# Side-chain swaps in a minibinder for a winged helix-turn-helix regulator

The target is a winged helix-turn-helix transcriptional regulator from Actinomycetes.

Target sequence: MLFAGTAAVGPGERYEYQYGLETAHLLDVDWTAYAETLASLGNPVRLSILRAVLGGTETVAQLVEELGAGTAGQIYHHVNQLLAQGWLAAHARSRYRIPAPRVIPLLAILTAATGGN

Starting binder: SSASLGKKLARFANKVEAKAYAFFDKPNAESLKQLKRLKKRALKFLRKLLKKTKDPKDRKQVRRAIRKTKKIFKFVIKEMKELIEEERERRRQ

Computed backbone of the complex, before any changes:
């Protein structure tokens, strides 16, 4: 099982990633261990946060204004859930990014979710 | 029952978490003070509950709730301090 990708996302942001695991290995691990990481993506607000952050948005104040939904507290709650599962990281004081090694995997998950049709 | 305790602990955690995040509407020293007070009250309640809880399975649930509460407050207090410092720096400009 192999996936690879390149993406130009936002000004000056280019990502490359390649990752492979043998199918036999994947079938041998505990799949329930992935449940929280995948569930953190299963929310429209959290996906909108990730999309905005990929586009260059960094702060909760910017997210509140840009998304037009919820309070700062509600956005911080969603940010904390994404931080806990490694989809976001603080790269400076109260400024968030998707970690570089997680950008292509995120896009691969979304690509797979389209069903290929 | 153990299932009833788990449900009550989840409702408690949700209420405490919601109260904590509400303070981010006003990121200032008073909100930080109130966050620390909320943390102290929440942990005091859970530790008192742990003392009164005898069943080992139930005690494990209460200990998990204590750990989750500590983690939540570690995050929200850190973020509140950073927001307060950012505002202080902005005012110096």
């Amino acid at each position: 099982m192999l996936f690879a990708g390149t993406a130009a996302v936002g000004p000056g942001e280019r990502y490359e990633y390649q990752y492979g695991l043998e199918t036999a290995h994947l079938l041998d691990v505990d799949w329930t261990a992935y449940a929280e990481t995948l569930a953190s993506l299963g929310n429209p607000v959290r996906l909108s946060i990730l999309r905005a952050v990929l586009g260059g948005t960094e702060t909760v104040a910017q997210l509140v204004e840009e998304l037009g939904a919820g309070t700062a507290g509600q956005i911080y709650h969603h940010v904390n859930q994404l931080l806990a599962q490694g989809w976001l990281a603080a790269h400076a004081r109260s400024r968030y990014r998707i970690p570089a090694p997680r950008v292509i995997p995120l896009l691969a998950i979304l690509t797979a979710a389209t069903g290929g049709n | 029952s153990s299932a009833s305790l788990g449900k009550k602990l989840a409702r408690f955690a949700n209420k405490v978490e919601a109260k904590a995040y509400a303070f981010f509407d006003k990121p200032n020293a008073e909100s930080l003070k109130q966050l620390k007070r909320l943390k102290k009250r929440a942990l005091k309640f859970l530790r008192k509950l742990l003392k009164k809880t005898k069943d080992p399975k139930d005690r494990k649930q209460v200990r998990r709730a204590i750990r989750k509460t500590k983690k939540i407050f570690k995050f929200v207090i850190k973020e509140m301090k950073e927001l307060i410092e950012e505002e202080r720096e902005r005012r110096r400009q």

All structures and outcomes here are computed predictions, and none has been checked by experiment.

## Mutant 1

If the binder's aspartate 25 is changed to valine, predicted binding goes down. Asp25, in helix 1, only grazes the target's Thr71, Ala72 and Gly73, yet the mutant cannot be placed reliably. That spot may need a polar partner. The starting binder remains the parent sequence.

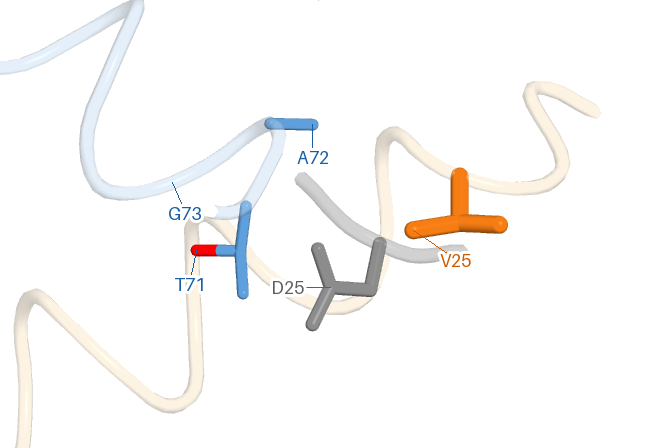
Aspartate 25 to valine near target Thr71, Ala72 and Gly73, with the old side chain gray, the new orange and target residues blue. The close-ups each come from a single predicted structure, whose polar contacts are dashed; a bond that most other predictions lack is treated as absent in the text.

## Mutant 2

The sequence containing glutamate 17 to isoleucine, tyrosine 21 to glutamate, glutamate 82 to proline and glutamate 86 to alanine is predicted to bind more loosely. Its placement is uncertain, and it is dropped. Tyr21 normally covers the target's Gly73, Tyr76 and His77 and hydrogen-bonds to Asn80, while Glu82 engages target Arg93 and Ser94. Losing the ring or bending helix 3 with proline could each hurt.

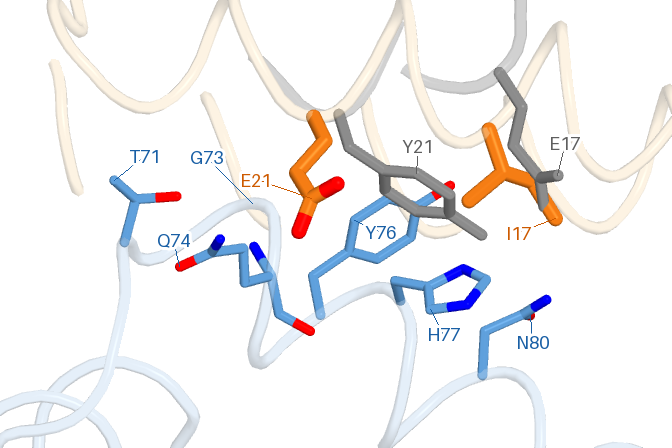
Tyrosine 21 to glutamate and glutamate 17 to isoleucine near target Gly73, Tyr76, His77 and Asn80.

## Mutant 3

Our model suggests that combining tyrosine 21 to arginine, glutamate 79 to isoleucine, glutamate 85 to tryptophan and glutamate 89 to glutamine hinders recognition of the target. No dependable complex emerges, so the parent stays. Besides the ring at 21, the swaps remove Glu79's hydrogen bonds to target Ser94 and Tyr96 and Glu89's salt bridge to target Arg93. Their effects cannot be separated.

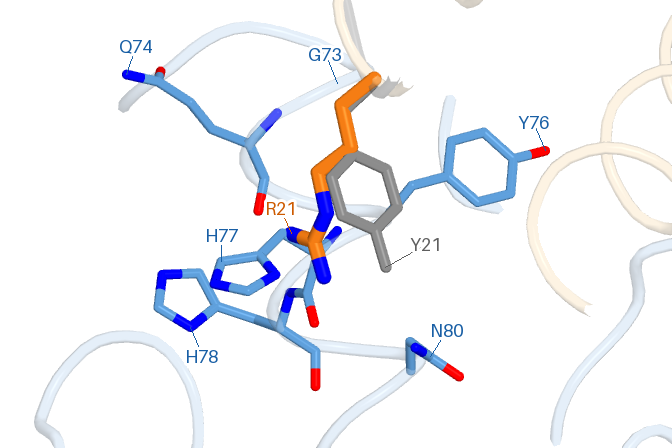
Tyrosine 21 to arginine, overlaid on the parent's pose, near target Gly73, Tyr76, His77 and Asn80.

## Mutant 4

If glutamate 89 to leucine is applied alone, binding is expected to fall. Leucine cannot replace the helix 3 salt bridge to target Arg93, which may matter in this parent. The binder's position becomes uncertain, and Glu89 stays.

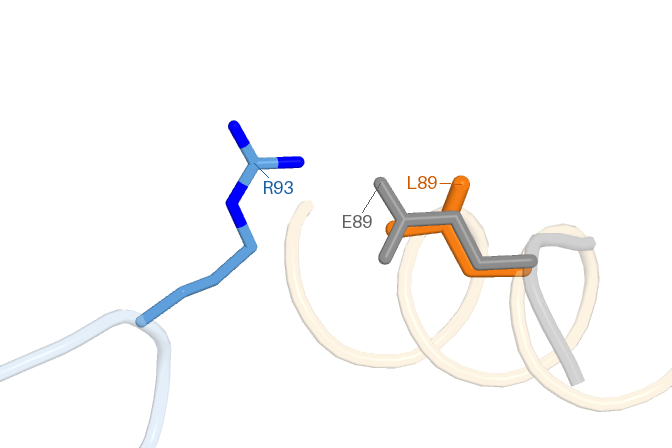
Glutamate 89 to leucine beside target Arg93.

## Mutant 5

The sequence containing phenylalanine 75 to tyrosine has weaker predicted binding. Phe75, in helix 3, rests against the target's Tyr76, Asn80 and Leu83. An added hydroxyl may be too bulky or polar there, although the mutant's pose is too doubtful to tell. Phe75 is retained.

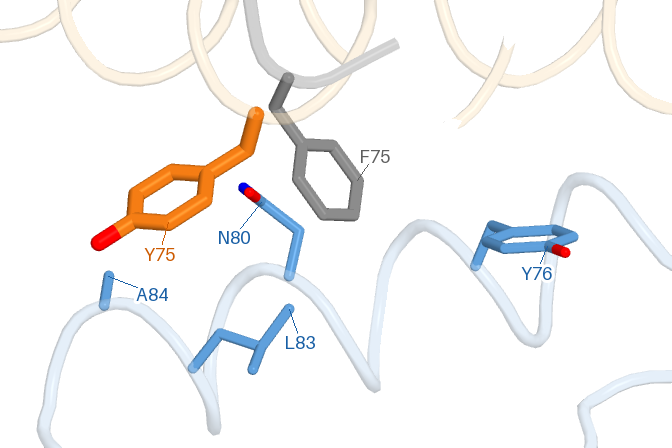
Phenylalanine 75 to tyrosine near target Tyr76, Asn80 and Leu83.

## Mutant 6

Our model suggests that tyrosine 21 to threonine hinders recognition. A short, branched side chain probably cannot cover the target's Gly73, Tyr76 and His77 as a ring does. The mutant finds no convincing fit and is set aside.

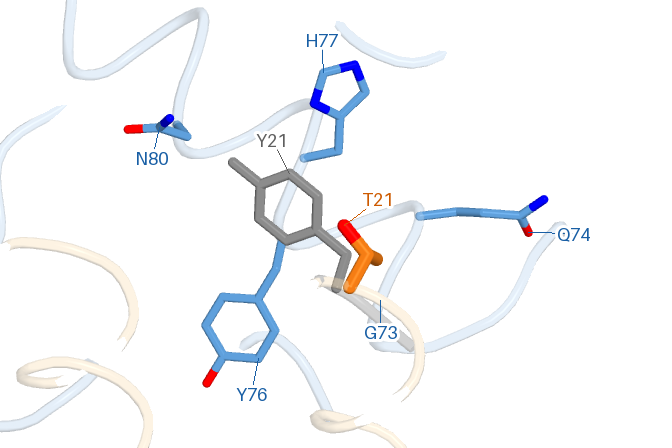
Threonine replacing tyrosine 21, overlaid on the parent's pose, near target Gly73, Tyr76 and His77.

## Mutant 7

If tyrosine 21 becomes phenylalanine, predicted binding goes up. The ring still covers target Gly73, Tyr76 and His77, and now leans on Asn80 without hydrogen-bonding to it. Meanwhile, the binder's Asp25 gains hydrogen bonds to target Thr71 and the Gly73 backbone. Removing the hydroxyl may let helix 1 settle more snugly. This becomes the parent sequence.

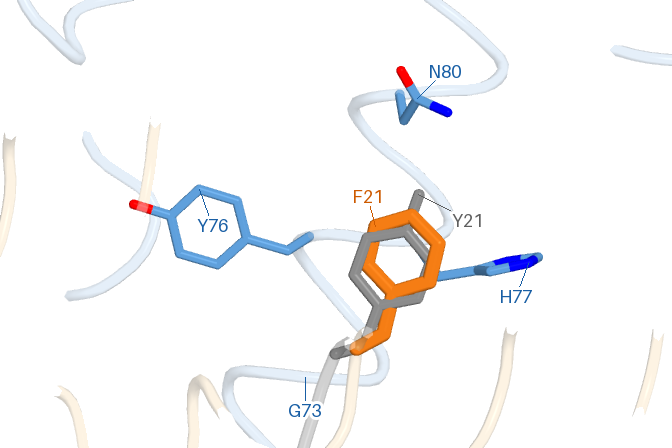
Tyrosine 21 to phenylalanine near target Gly73, Tyr76, His77 and Asn80.

## Mutant 8

The sequence containing glutamate 82 to phenylalanine binds more tightly in the prediction. Glu82 touches target Arg93 and hydrogen-bonds to Ser94, whereas the ring lies against both, plausibly giving this loop a broader surface to rest on. The binder's Glu79 gains a hydrogen bond to target Tyr76. Glu89 loses its bridge to Arg93, so that pairing appears dispensable here. The swap carries forward.

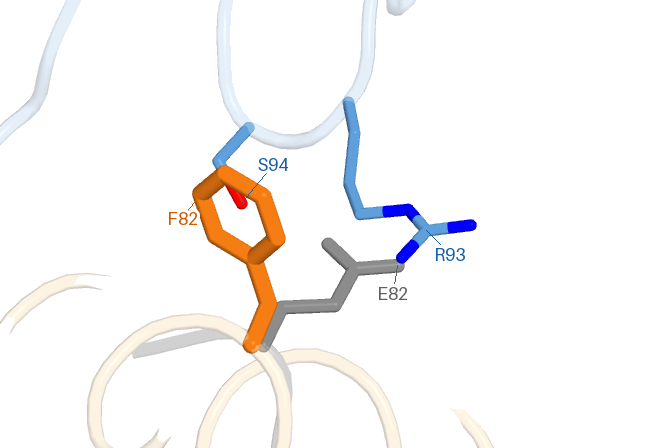
Glutamate 82 to phenylalanine beside target Arg93 and Ser94.

## Mutant 9

Our model suggests that phenylalanine 24 to leucine enhances recognition. In this parent, Phe24 touches target Ala72 and Tyr76. Leucine keeps only Tyr76, but neighbouring Asp25 gains a hydrogen bond to the target's Ala72 backbone. A smaller hydrophobic group may give the aspartate room to approach. Leu24 joins the parent sequence.

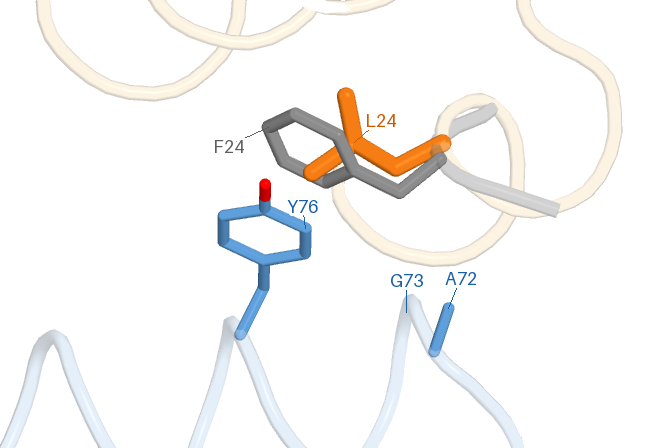
Phenylalanine 24 to leucine near target Ala72, Gly73 and Tyr76.

## Mutant 10

If glutamate 17 to aspartate, phenylalanine 21 to tyrosine, isoleucine 72 to methionine and phenylalanine 82 to glutamate are applied together, predicted binding drops. The shorter Asp17 loses a hydrogen bond to target His77, and Met72, like isoleucine, only brushes target Asn80. Tyr21 regains its bond to Asn80, and Glu82 forms a salt bridge with target Arg93. Still, these reverse two favourable swaps, which probably contributes to the loss. The parent stands.

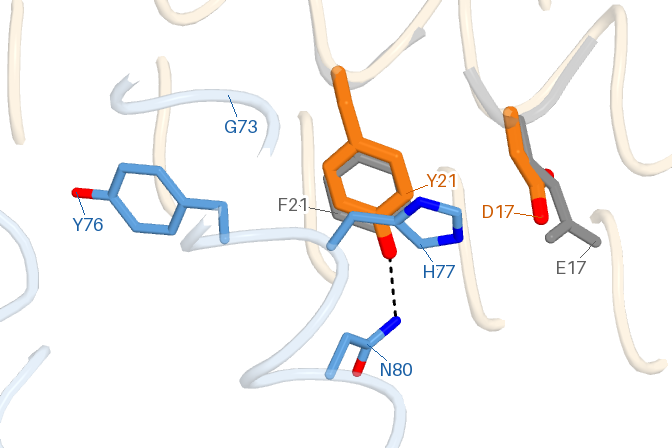
Phenylalanine 21 to tyrosine and glutamate 17 to aspartate near target Tyr76, His77 and Asn80.

## Mutant 11

The sequence containing alanine 18 to lysine, alanine 22 to glycine, isoleucine 72 to methionine and valine 76 to alanine is predicted to bind more tightly. Lys18 lies along target His77, which alanine scarcely reaches. Binder positions 22 and 76 make no lasting target contact, and 72 stays marginal. Elsewhere, Lys68 gains a salt bridge to target Glu36, Phe75 reaches target Tyr96, and Glu79 settles against target Ser94. No single swap can be credited, and all four enter the parent sequence.

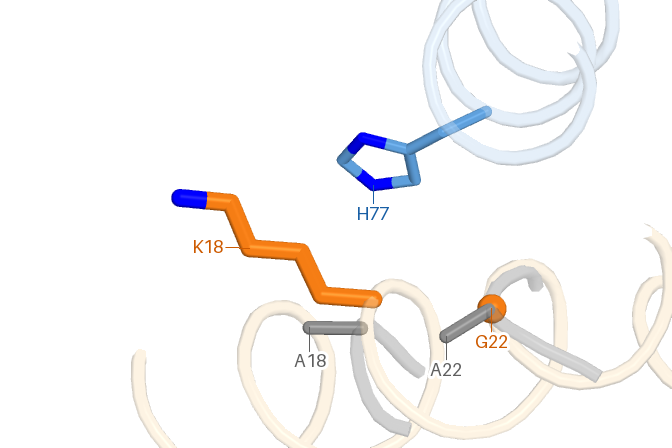
Alanine 18 to lysine and alanine 22 to glycine, shown with target His77.

## Mutant 12

Our model suggests that aspartate 25 to glutamine, lysine 68 to histidine, glutamate 79 to alanine and glutamate 85 to isoleucine together strongly hinder recognition. In the parent, Asp25 bonds to the target's Thr71 to Gly73 stretch, Lys68 to Glu36, Glu79 to Tyr76, Ser94 and Tyr96, and Glu85 to Arg93. Disturbing so many polar links plausibly explains why no reliable complex forms. None of these swaps is kept.

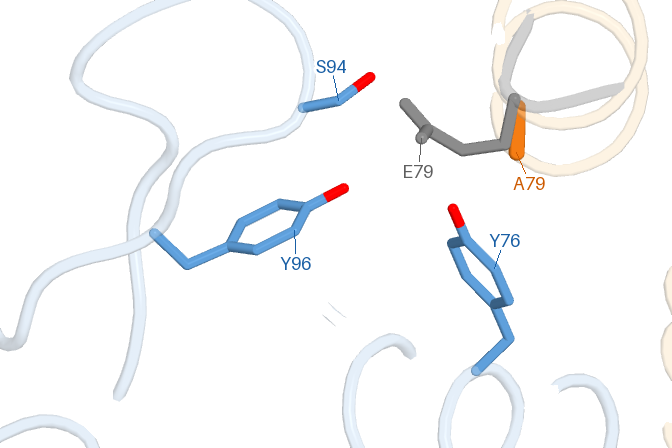
Glutamate 79 to alanine, overlaid on the parent's pose, near target Tyr76, Ser94 and Tyr96.

## Mutant 13

If leucine 24 is swapped for glutamine, predicted binding falls sharply and the pose becomes uncertain. Both leucine and phenylalanine offer target Tyr76 a nonpolar surface, which a polar amide probably supplies poorly. Leu24 stays.

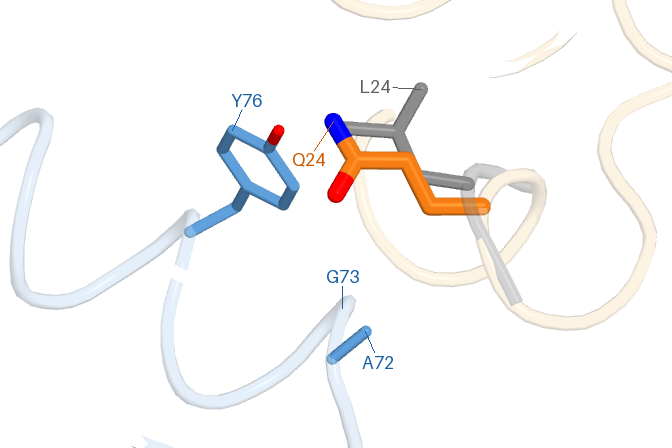
Leucine 24 to glutamine, overlaid on the parent's pose, near target Ala72, Gly73 and Tyr76.

## Mutant 14

The sequence containing aspartate 25 to valine, now in the current parent, is predicted to bind far more loosely. Asp25 hydrogen-bonds to target Thr71 and the backbone of Ala72 and Gly73. These sit at the start of a helix, where exposed backbone NH groups suit a carboxylate. Valine's side chain cannot accept such bonds, which likely explains the unresolved pose. Asp25 remains.

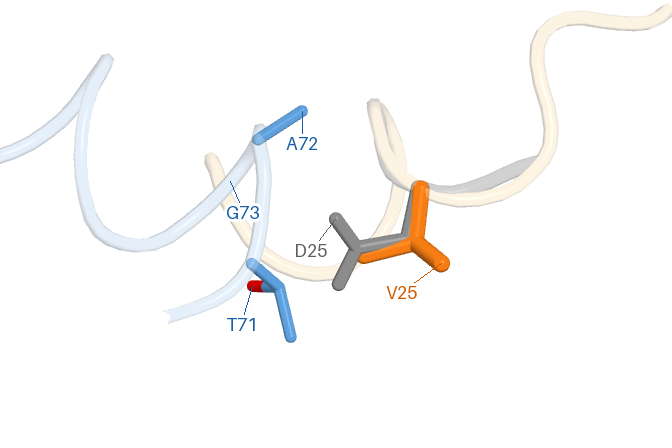
Aspartate 25 to valine, overlaid on the parent's pose, near target Thr71, Ala72 and Gly73.

## Mutant 15

Our model suggests that phenylalanine 21 to aspartate severely hinders recognition, leaving no trustworthy placement. A small charged group replaces the ring that covers target Gly73, Tyr76, His77 and Asn80. As with threonine, lost coverage is a likely cause. The parent keeps Phe21.

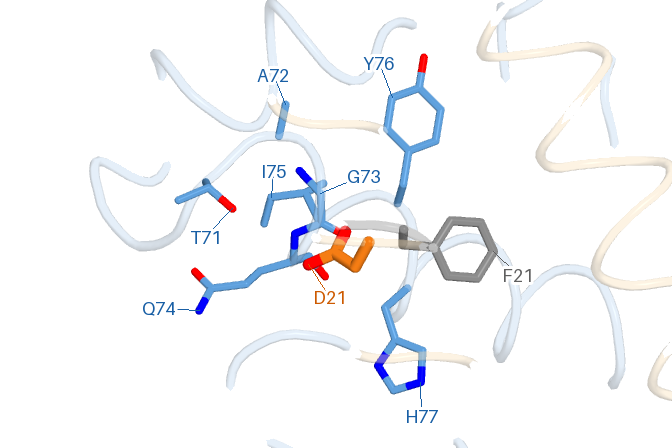
Phenylalanine 21 to aspartate, overlaid on the parent's pose, near target Gly73, Tyr76 and His77.

## Mutant 16

If asparagine 14 to glutamine, arginine 64 to glutamine, phenylalanine 82 to leucine and leucine 83 to asparagine are applied, predicted binding drops steeply. Gln14 loses a faint touch on target His77, and Gln64 loses the salt bridge to target Glu36. Leu82 keeps target Arg93 but not Ser94, while Asn83 trades nonpolar contact with target Tyr76 for a hydrogen bond. Lys18 also leaves His77, and Asp25 releases the Ala72 backbone. These losses may add up, and the parent stays.

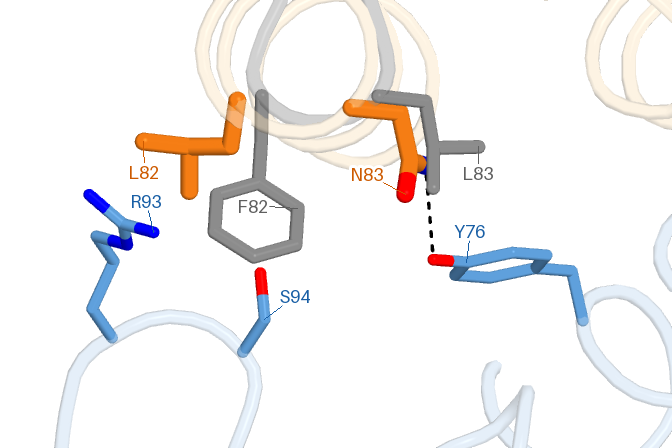
Phenylalanine 82 to leucine and leucine 83 to asparagine near target Tyr76, Arg93 and Ser94.

## Mutant 17

The sequence containing phenylalanine 21 to tyrosine, leucine 24 to phenylalanine, phenylalanine 75 to leucine and glutamate 85 to glutamine has much weaker predicted binding. It undoes two helpful swaps, removes the ring against target Tyr76, Asn80, Leu83 and Tyr96, and neutralises a partner of target Arg93. Any of these could contribute. With no dependable pose, it too is dropped.

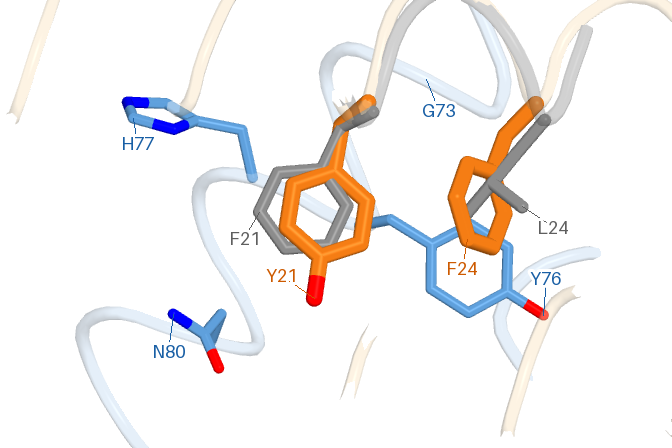
Phenylalanine 21 to tyrosine and leucine 24 to phenylalanine near target Gly73, Tyr76, His77 and Asn80.

## What this target wants

The best design is mutant 11, which also carries Phe21, Leu24 and Phe82. It has a confidently modelled interface and far better predicted binding than the starting binder.

Final binder: SSASLGKKLARFANKVEKKAFGFLDKPNAESLKQLKRLKKRALKFLRKLLKKTKDPKDRKQVRRAIRKTKKMFKFAIKEMKFLIEEERERRRQ

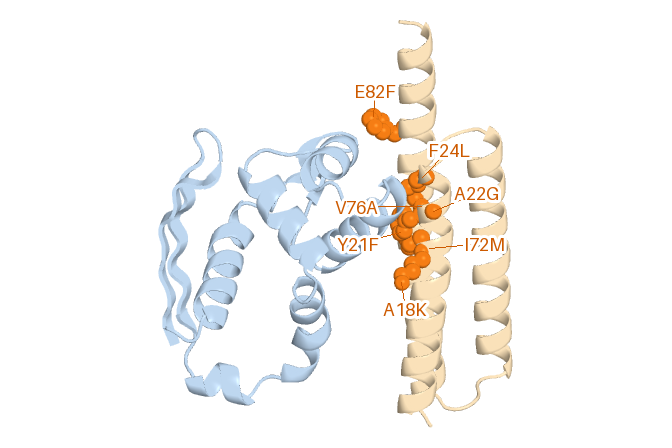
The final complex, with the target pale blue, the binder pale orange and side chains that differ from the start as orange spheres.

The predictions favour surrounding the target's Tyr76 with nonpolar binder side chains: phenylalanine at 21 and 75, and leucine at 24 and 83. They also favour Asp25 at the start of that target helix and Phe82 against the target's Arg93 and Ser94.

The modelled interface also uses Glu79 to hydrogen-bond with target Tyr76, Ser94 and Tyr96. Arg64 and Lys68 pair with target Glu36, Glu85 pairs with Arg93, and Glu17 and Lys18 flank His77. These positions and Leu83 change only in combinations, so their individual worth is less certain.

The predictions argue against small or charged residues at 21, a ring hydroxyl at 21 or 75, glutamine at 24, valine at 25 and, in the starting binder, leucine at 89.